# Fitting a nanobody to the loops of a spider toxin

The surface this nanobody covered on U44-Liphistoxin-Lsp1a_1, from the spider Liphistius, was made almost entirely of loops. Several short stretches of the chain came together with the C-terminal tail, presenting acidic, basic and polar side chains among a few small nonpolar ones. Every structure and binding effect described here was computed, not measured.

Target sequence: MKTLFLFLCVLLMIRQHSGAKFCTTSKDCSSQECCVQPDRAADYRQCEELGKPGDYCVLNNTPNKDGVYSGTCPCEQATICRHPCKYCFLPNCEVKENV

Starting nanobody: QVQLQESGGGLVQAGGSLRLSCAVSGIAVSSAYMYWYRQAPGKQRELVAIIAPNGGTYYADSAKGRFTISRDNTKNTVYLQMDNLKPEDTAVYYCNAYRSRVDYWGQGTQVTVSS

Computed backbone of the complex, before any changes:
Amino acid sequence: MKTLFLFLCVLLMIRQHSGAKFCTTSKDCSSQECCVQPDRAADYRQCEELGKPGDYCVLNNTPNKDGVYSGTCPCEQATICRHPCKYCFLPNCEVKENV
Amino acid sequence: QVQLQESGGGLVQAGGSLRLSCAVSGIAVSSAYMYWYRQAPGKQRELVAIIAPNGGTYYADSAKGRFTISRDNTKNTVYLQMDNLKPEDTAVYYCNAYRSRVDYWGQGTQVTVSS
Repeated sequence: MKTLFLFLCVLLMIRQHSGAKFCTTSKDCSSQECCVQPDRAADYRQCEELGKPGDYCVLNNTPNKDGVYSGTCPCEQATICRHPCKYCFLPNCEVKENV
Repeated sequence: QVQLQESGGGLVQAGGSLRLSCAVSGIAVSSAYMYWYRQAPGKQRELVAIIAPNGGTYYADSAKGRFTISRDNTKNTVYLQMDNLKPEDTAVYYCNAYRSRVDYWGQGTQVTVSS
């Protein structure tokens, strides 16, 4: 059972462009997605979900002139990319608390 | 197996109040980012509110000042208190739990606000 779950998690992480909608700009994607070129070797762009709370993110992740992101999408509007603790190595999307 | 069950929806007059509940089993509500979304007919689903594991909250502009998200960790339940309801608040309201990159969804509860 645990071995099967590990395989499912790995498979979900390995191929992000499979089944994704191709895009030219982020306008081609839903409001909860952005247009991403997955890596520098990719000759395609695809819609991927915005970062959710707890997801790893890239600080100062800015798009090119066409609104296309490299590698990964920014955090969703309710969140901001920052380090969750003083000595945390990787930043993640954290909820922008409001009252 | 994680399950979310919404309740508390119904018909209410404009200016009225409703309290939605989301009973959760299979995970602790304190270990997940708990969301309320809503979807009106013919519209995209939109975020209403979030309560984070640390208890911090976020509200969409349409909800801020009128709606309050809260949770009871003993009952493993998340609430959405909706006050001063308007006809434009009419929608199916969904509870969602996000933990470890997995989304869990409830079936939704209908809220209808009459003028």

Residues are numbered sequentially along each chain, without an antibody numbering scheme. Each trial mutated the working design, meaning the best nanobody up to that point.

## The CDR3 edge and the target's tail

Trial 1 made Y98D in CDR3, replacing a tyrosine that rested against target K52 and D55 and hydrogen-bonded to the latter. Y98D probably impaired binding, according to the prediction. The variant had no reliable placement on the target, but removing a ring and adding a negative charge near target D55 were plausible costs.

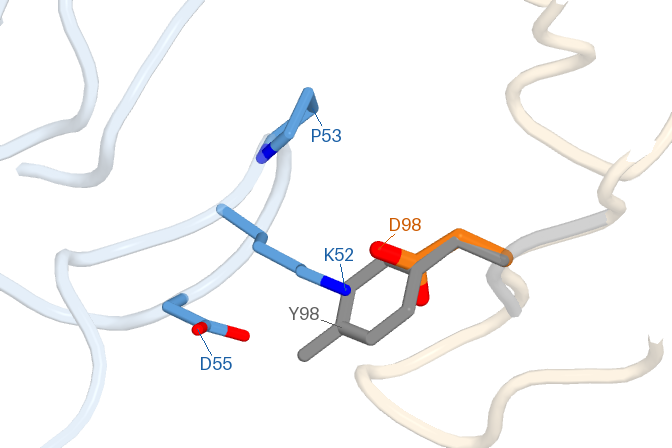
Y98D overlaid on the earlier pose near target K52, P53 and D55, with the old side chain gray, the new one orange and target residues blue. These views use one predicted model apiece and draw its polar contacts as dashes; the text counts only contacts that most of the models share.

Trial 2 combined N54D+G56S+R99K. In CDR2, N54 hydrogen-bonded to target E97 and G56 grazed it, while R99 in CDR3 had no consistent partner. Predicted affinity fell, and the binding position became uncertain. The new aspartate may have repelled target E97, though no mutation was isolated.

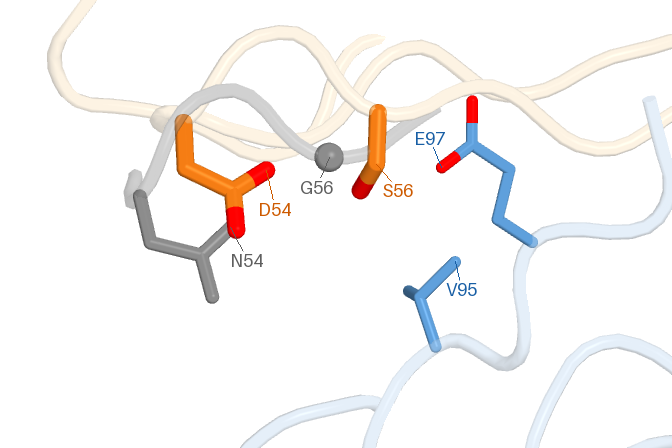
G56S and N54D beside target V95 and E97.

Trial 3 made T57I, at a CDR2 residue whose backbone hydrogen-bonded to the backbone of target N98. The variant improved predicted binding and became the working design. Isoleucine kept that bond and added packing against target V99, while binder I50 gained contact with target A78. A larger nonpolar side chain likely suited the valine better than threonine had.

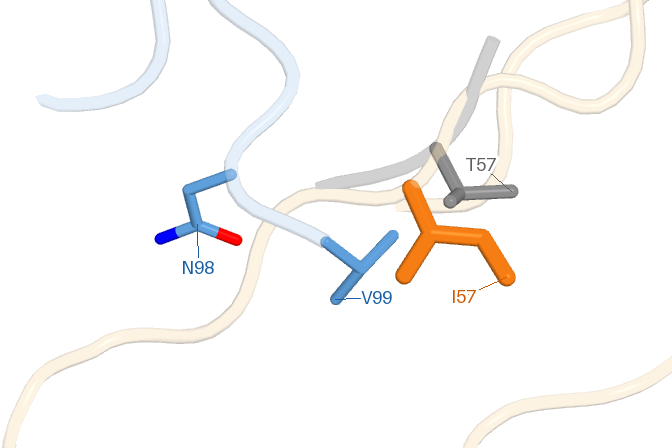
T57I beside target N98 and V99.

## The tyrosines and their neighbours

Trial 4 tried Y35F+I57E+N96S. Y35 lay against target E76 and hydrogen-bonded to it, I57 held target N98 and V99, and N96 brushed target K52. Following these mutations, the nanobody was predicted to bind far more weakly, with no dependable pose. Losing the tyrosine hydroxyl or putting a charge against the valine could each have contributed.

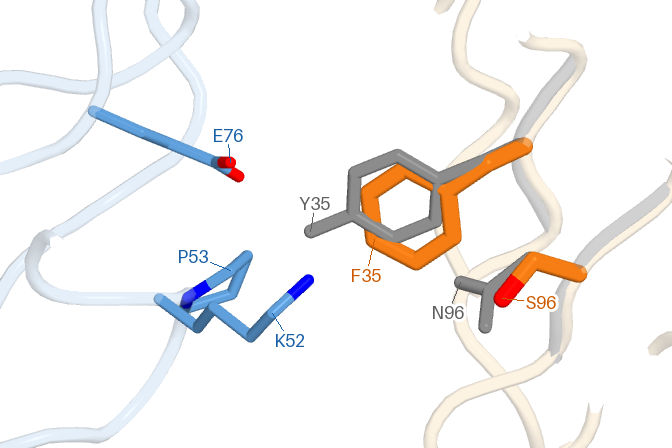
Y35F and N96S overlaid on the earlier pose, with target K52, P53 and E76.

Trial 5 introduced Y33S+Y59P+D103E. Y33 covered target P53 and V95, while Y59 touched target V99 and bonded through its backbone to target N98. D103 formed a salt bridge with target K52, close to the like charge of target E49. The swap left a much weaker predicted binder that could not be placed reliably. Serine offers little packing surface and proline lacks a backbone NH, but their effects could not be separated.

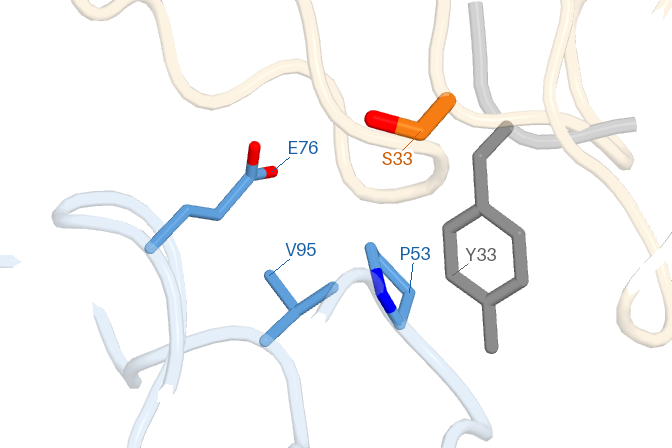
Y33S near target P53, E76 and V95.

Trial 6 made Y58L, at a CDR2 tyrosine nestled against target A78, K96 and N98. This made computed binding much weaker and left no trustworthy contacts to inspect. A branched leucine probably could not replace the broad, flat ring spanning those residues.

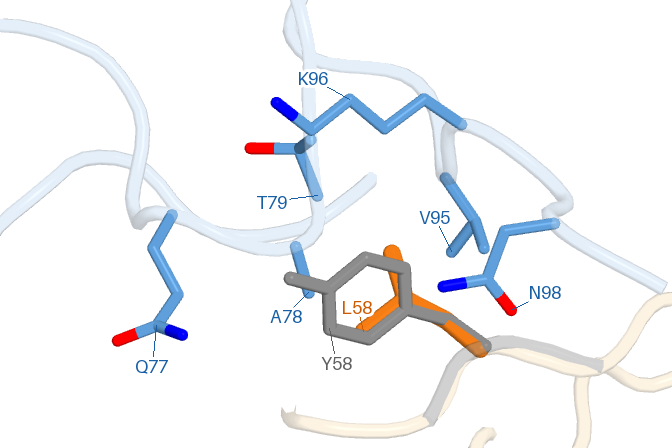
Y58L overlaid on the earlier pose, with target Q77, A78, T79, V95, K96 and N98.

Trial 7 tested Y35L, changing the CDR1 residue bonded to target E76. The prediction indicated severely impaired binding, without a settled pose. Leucine has no side-chain hydrogen-bond donor, so it would presumably leave that carboxylate without its partner.

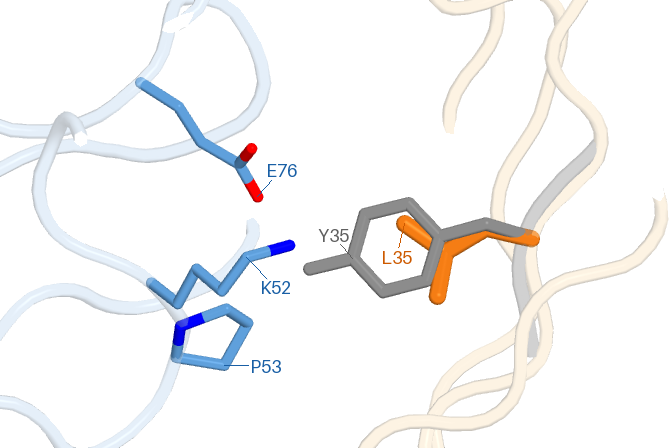
Y35L overlaid on the earlier pose, with target K52, P53 and E76.

Trial 8 changed the same partner of target E76 with Y35M. Predicted affinity fell, though less steeply than with leucine, and the placement was again uncertain. Flexible methionine may have fitted the space better, but it could not donate the hydrogen bond either.

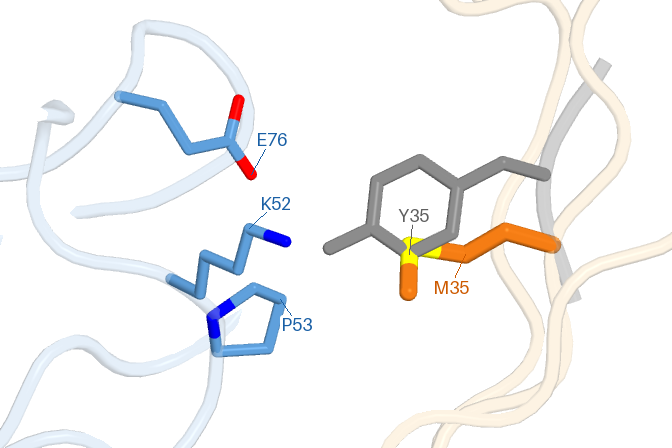
Y35M near target K52, P53 and E76.

Trial 9 made D103W, replacing the aspartate paired with target K52 and lying near target E49. Relative to the working design, the variant reduced predicted binding and gave no clear pose. Any relief from charge repulsion was perhaps outweighed by the bulk of tryptophan together with the lost salt bridge.

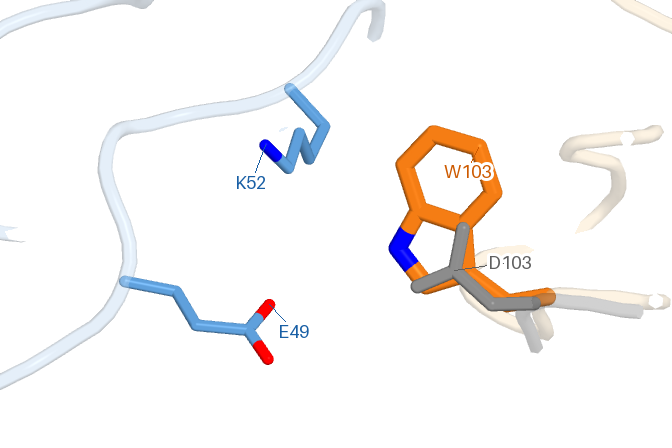
D103W beside target E49 and K52.

Trial 10 returned to the ring lying against target A78, K96 and N98, with Y58Q. Afterwards, the nanobody was expected to bind much more weakly, and its position was unresolved. Glutamine can form hydrogen bonds, but polarity was apparently no substitute for an aromatic face.

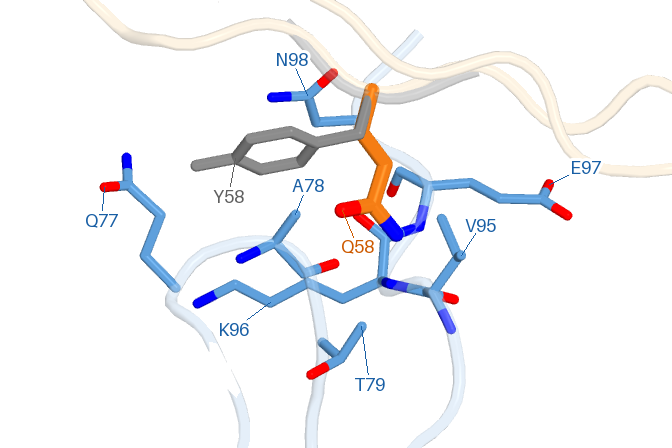
Y58Q overlaid on the earlier pose, with target Q77 to T79 and V95 to N98.

Trial 11 replaced that same tyrosine with Y58P. Swapping in proline left a far weaker binder in the prediction, with no convincing placement. Besides removing the aromatic ring, it may have distorted the backbone between binder I57 and Y59, both bonded to target N98.

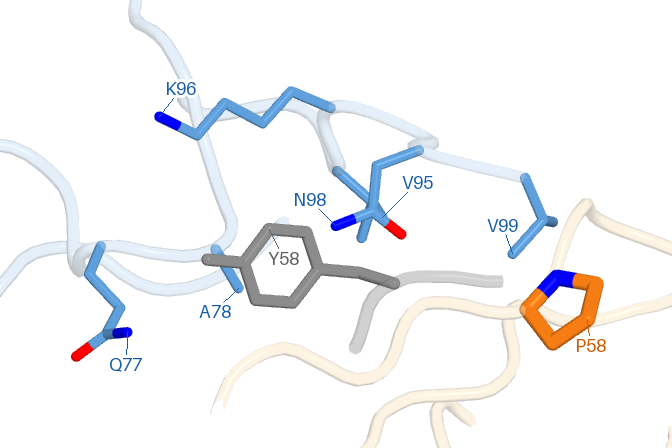
Y58P overlaid on the earlier pose, with target Q77, A78, V95, K96, N98 and V99.

Trial 12 combined Y33I+Y35R+Y58F. Y33 had met target P53 and V95, Y35 target E76, and Y58 target A78, K96 and N98. The set made essentially no difference to predicted binding and was not kept.

I33 retained both packing partners, R35 formed a salt bridge with target E76, and F58 held target A78 and N98 but lost target K96. Elsewhere, binder I50 reached target V95 and Y98 bonded to the backbone of target P53, while framework residues Q44 and R45 lost contacts with target S30 and S31. Each replacement seemed to preserve the useful chemistry of its tyrosine, although gains and losses could also have cancelled.

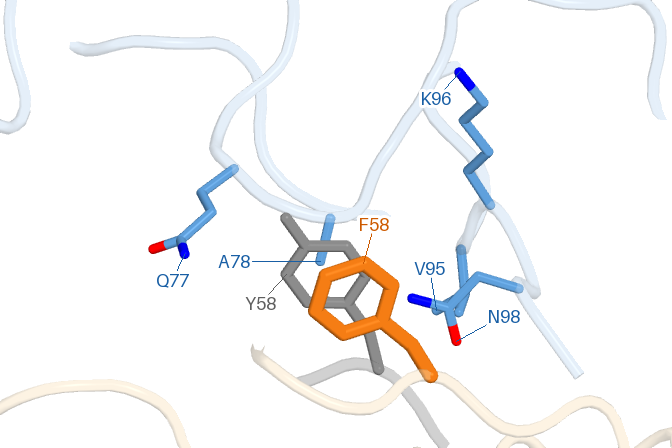
Y58F among target Q77, A78, V95, K96 and N98.

## Around target A78, V95 and K52

Trial 13 made I50T in a working design that still carried only T57I. The old isoleucine leaned on target A78. I50T was predicted to improve binding greatly and was carried forward.

Threonine itself only skimmed the alanine, but binder L47 now settled against target Q77 and A78, and binder A52 against target V95. Y98 lost its hydrogen bond to target D55. The smaller side chain may have let the surrounding surfaces close together, so that the benefit appeared at its neighbours.

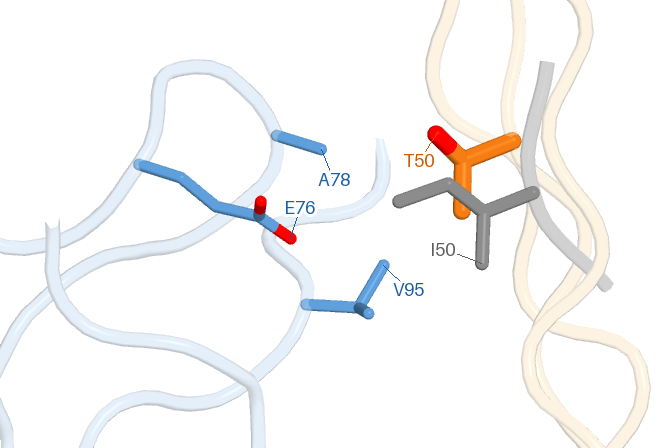
I50T near target E76, A78 and V95.

Trial 14 tested G56E, where glycine lightly touched target V95 and E97. Computed affinity dropped sharply, and no reliable pose emerged. A negative charge near target E97, or the loss of glycine's flexibility, may have been hard to accommodate in this version of the loop.

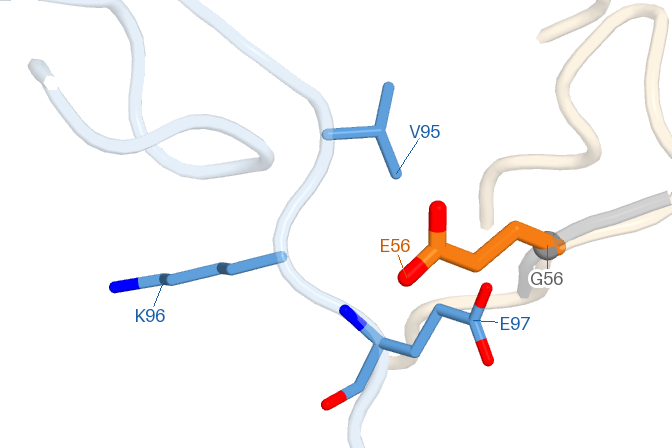
G56E overlaid on the earlier pose, with target V95, K96 and E97.

Trial 15 made N96F, at a CDR3 residue just within reach of target K52. The variant greatly reduced predicted binding and lacked a well-defined position. There may have been too little room for a rigid, nonpolar ring beside the lysine.

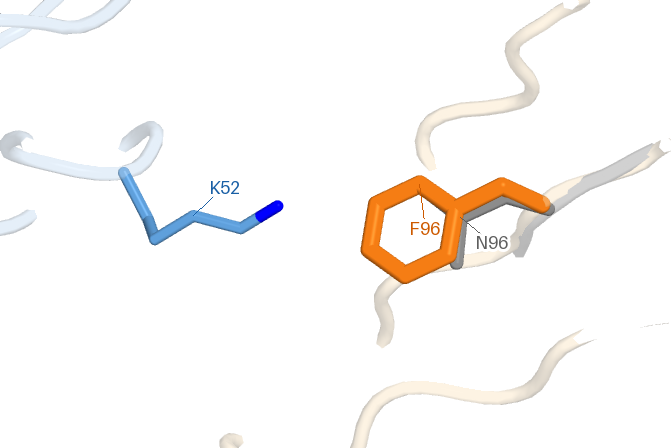
N96F overlaid on the earlier pose, with target K52.

Trial 16 tried Y58F+Y98W+R101I. By then Y58 lay against target Q77, A78, K96 and N98, Y98 against target K52 and P53, and R101 formed a salt bridge with target D55. Following the mutations, modelled binding was far weaker and the pose uncertain. Since Y58F had been tolerated in trial 12, the lost charge or bulkier tryptophan seemed likelier causes, though neither was isolated.

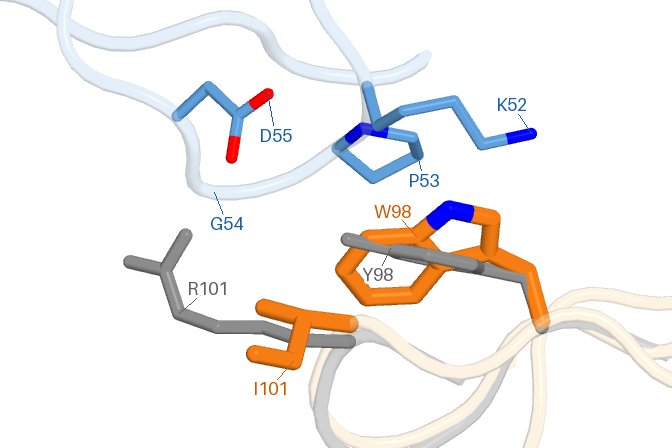
Y98W and R101I overlaid on the earlier pose, with target K52, P53, G54 and D55.

## CDR2 along the target's tail

Trial 17 combined N54R+G56E+D103N. N54 no longer had a stable contact, G56 grazed target V95 and E97, and D103 still paired with target K52. These swaps left a stronger predicted binder, and all three entered the working design.

E56 lay against target V95 and E97, and binder I57 gained a backbone hydrogen bond to target E97. R54 found no steady partner, and N103 only brushed target K52. Because G56E alone had fared badly, its effect evidently depended on its companions. Adding arginine and removing aspartate may have offset its negative charge, but the contacts did not establish this.

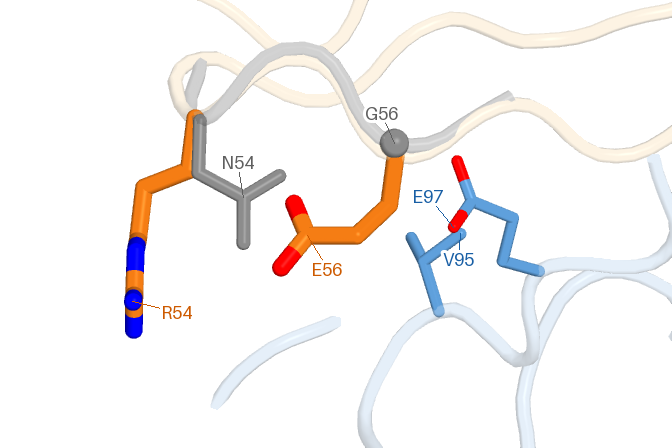
G56E and N54R beside target V95 and E97.

Trial 18 made the reversion I57T, where isoleucine touched target V99 and bonded through its backbone to target E97 and N98. This made predicted binding much weaker. Threonine kept only glancing contact with target K96, E97 and N98. Binder E56 also lost its packing against target V95 and E97, and Y59 lost target V99, suggesting that isoleucine had helped seat the whole tail.

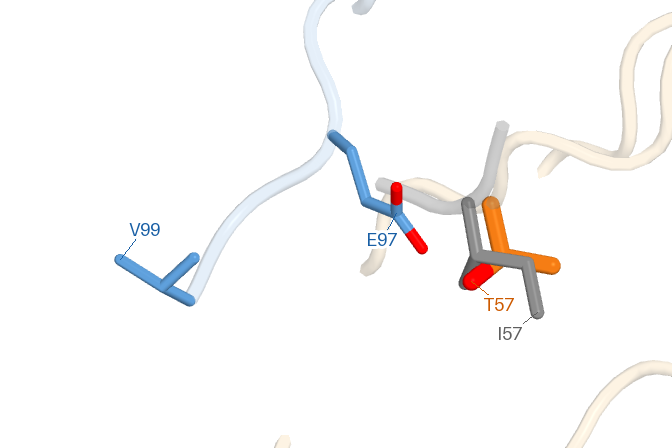
I57T beside target E97 and V99.

Trial 19 retested Y58Q in the updated working design, where the ring met target Q77, A78, K96 and N98. The mutation was again predicted to impair binding severely, leaving no dependable pose. The changes around it had apparently not relieved the need for a ring.

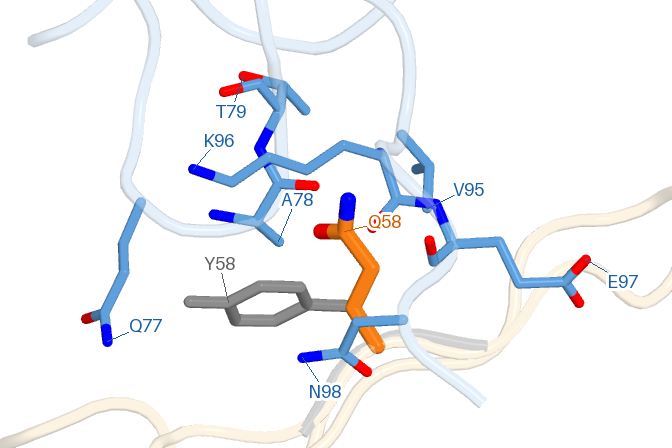
Y58Q overlaid on the earlier pose, with target Q77 to T79 and V95 to N98.

## The whole interface

The best design came from trial 17 and carried I50T+N54R+G56E+T57I+D103N. Its predicted binding was far better than that of the starting nanobody, although confidence in the modelled interface was only moderate.

Final nanobody: QVQLQESGGGLVQAGGSLRLSCAVSGIAVSSAYMYWYRQAPGKQRELVATIAPRGEIYYADSAKGRFTISRDNTKNTVYLQMDNLKPEDTAVYYCNAYRSRVNYWGQGTQVTVSS

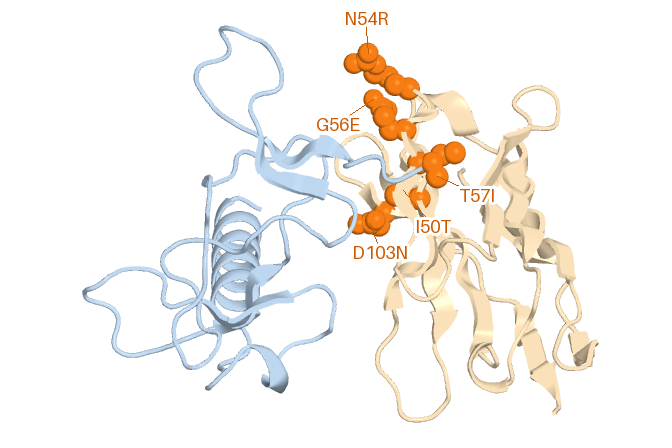
The final complex, with the target pale blue, the nanobody pale orange and the side chains that differ from the start as orange spheres.

The predictions favored a binder that held the target's tail along CDR2. That meant backbone hydrogen bonds from positions 57 and 59, nonpolar isoleucine at 57 against target V99, and an aromatic ring at 58 spanning target A78 and N98. Threonine was preferred to isoleucine at binder position 50, probably because it let L47 and A52 reach the surface.

Elsewhere on the binder, they favored a nonpolar surface at 33 against target P53 and V95, and a hydrogen-bond donor at 35 for target E76. Y98 against target K52 and P53, and R101 paired with target D55, were best retained, though R101 was never changed alone. Glutamate at 56 was favored only alongside N54R and D103N.

The choices to avoid, by these predictions, were leucine, glutamine or proline at 58, leucine or methionine at 35, threonine at 57, aspartate at 98, and bulky aromatic rings at 96 or 103.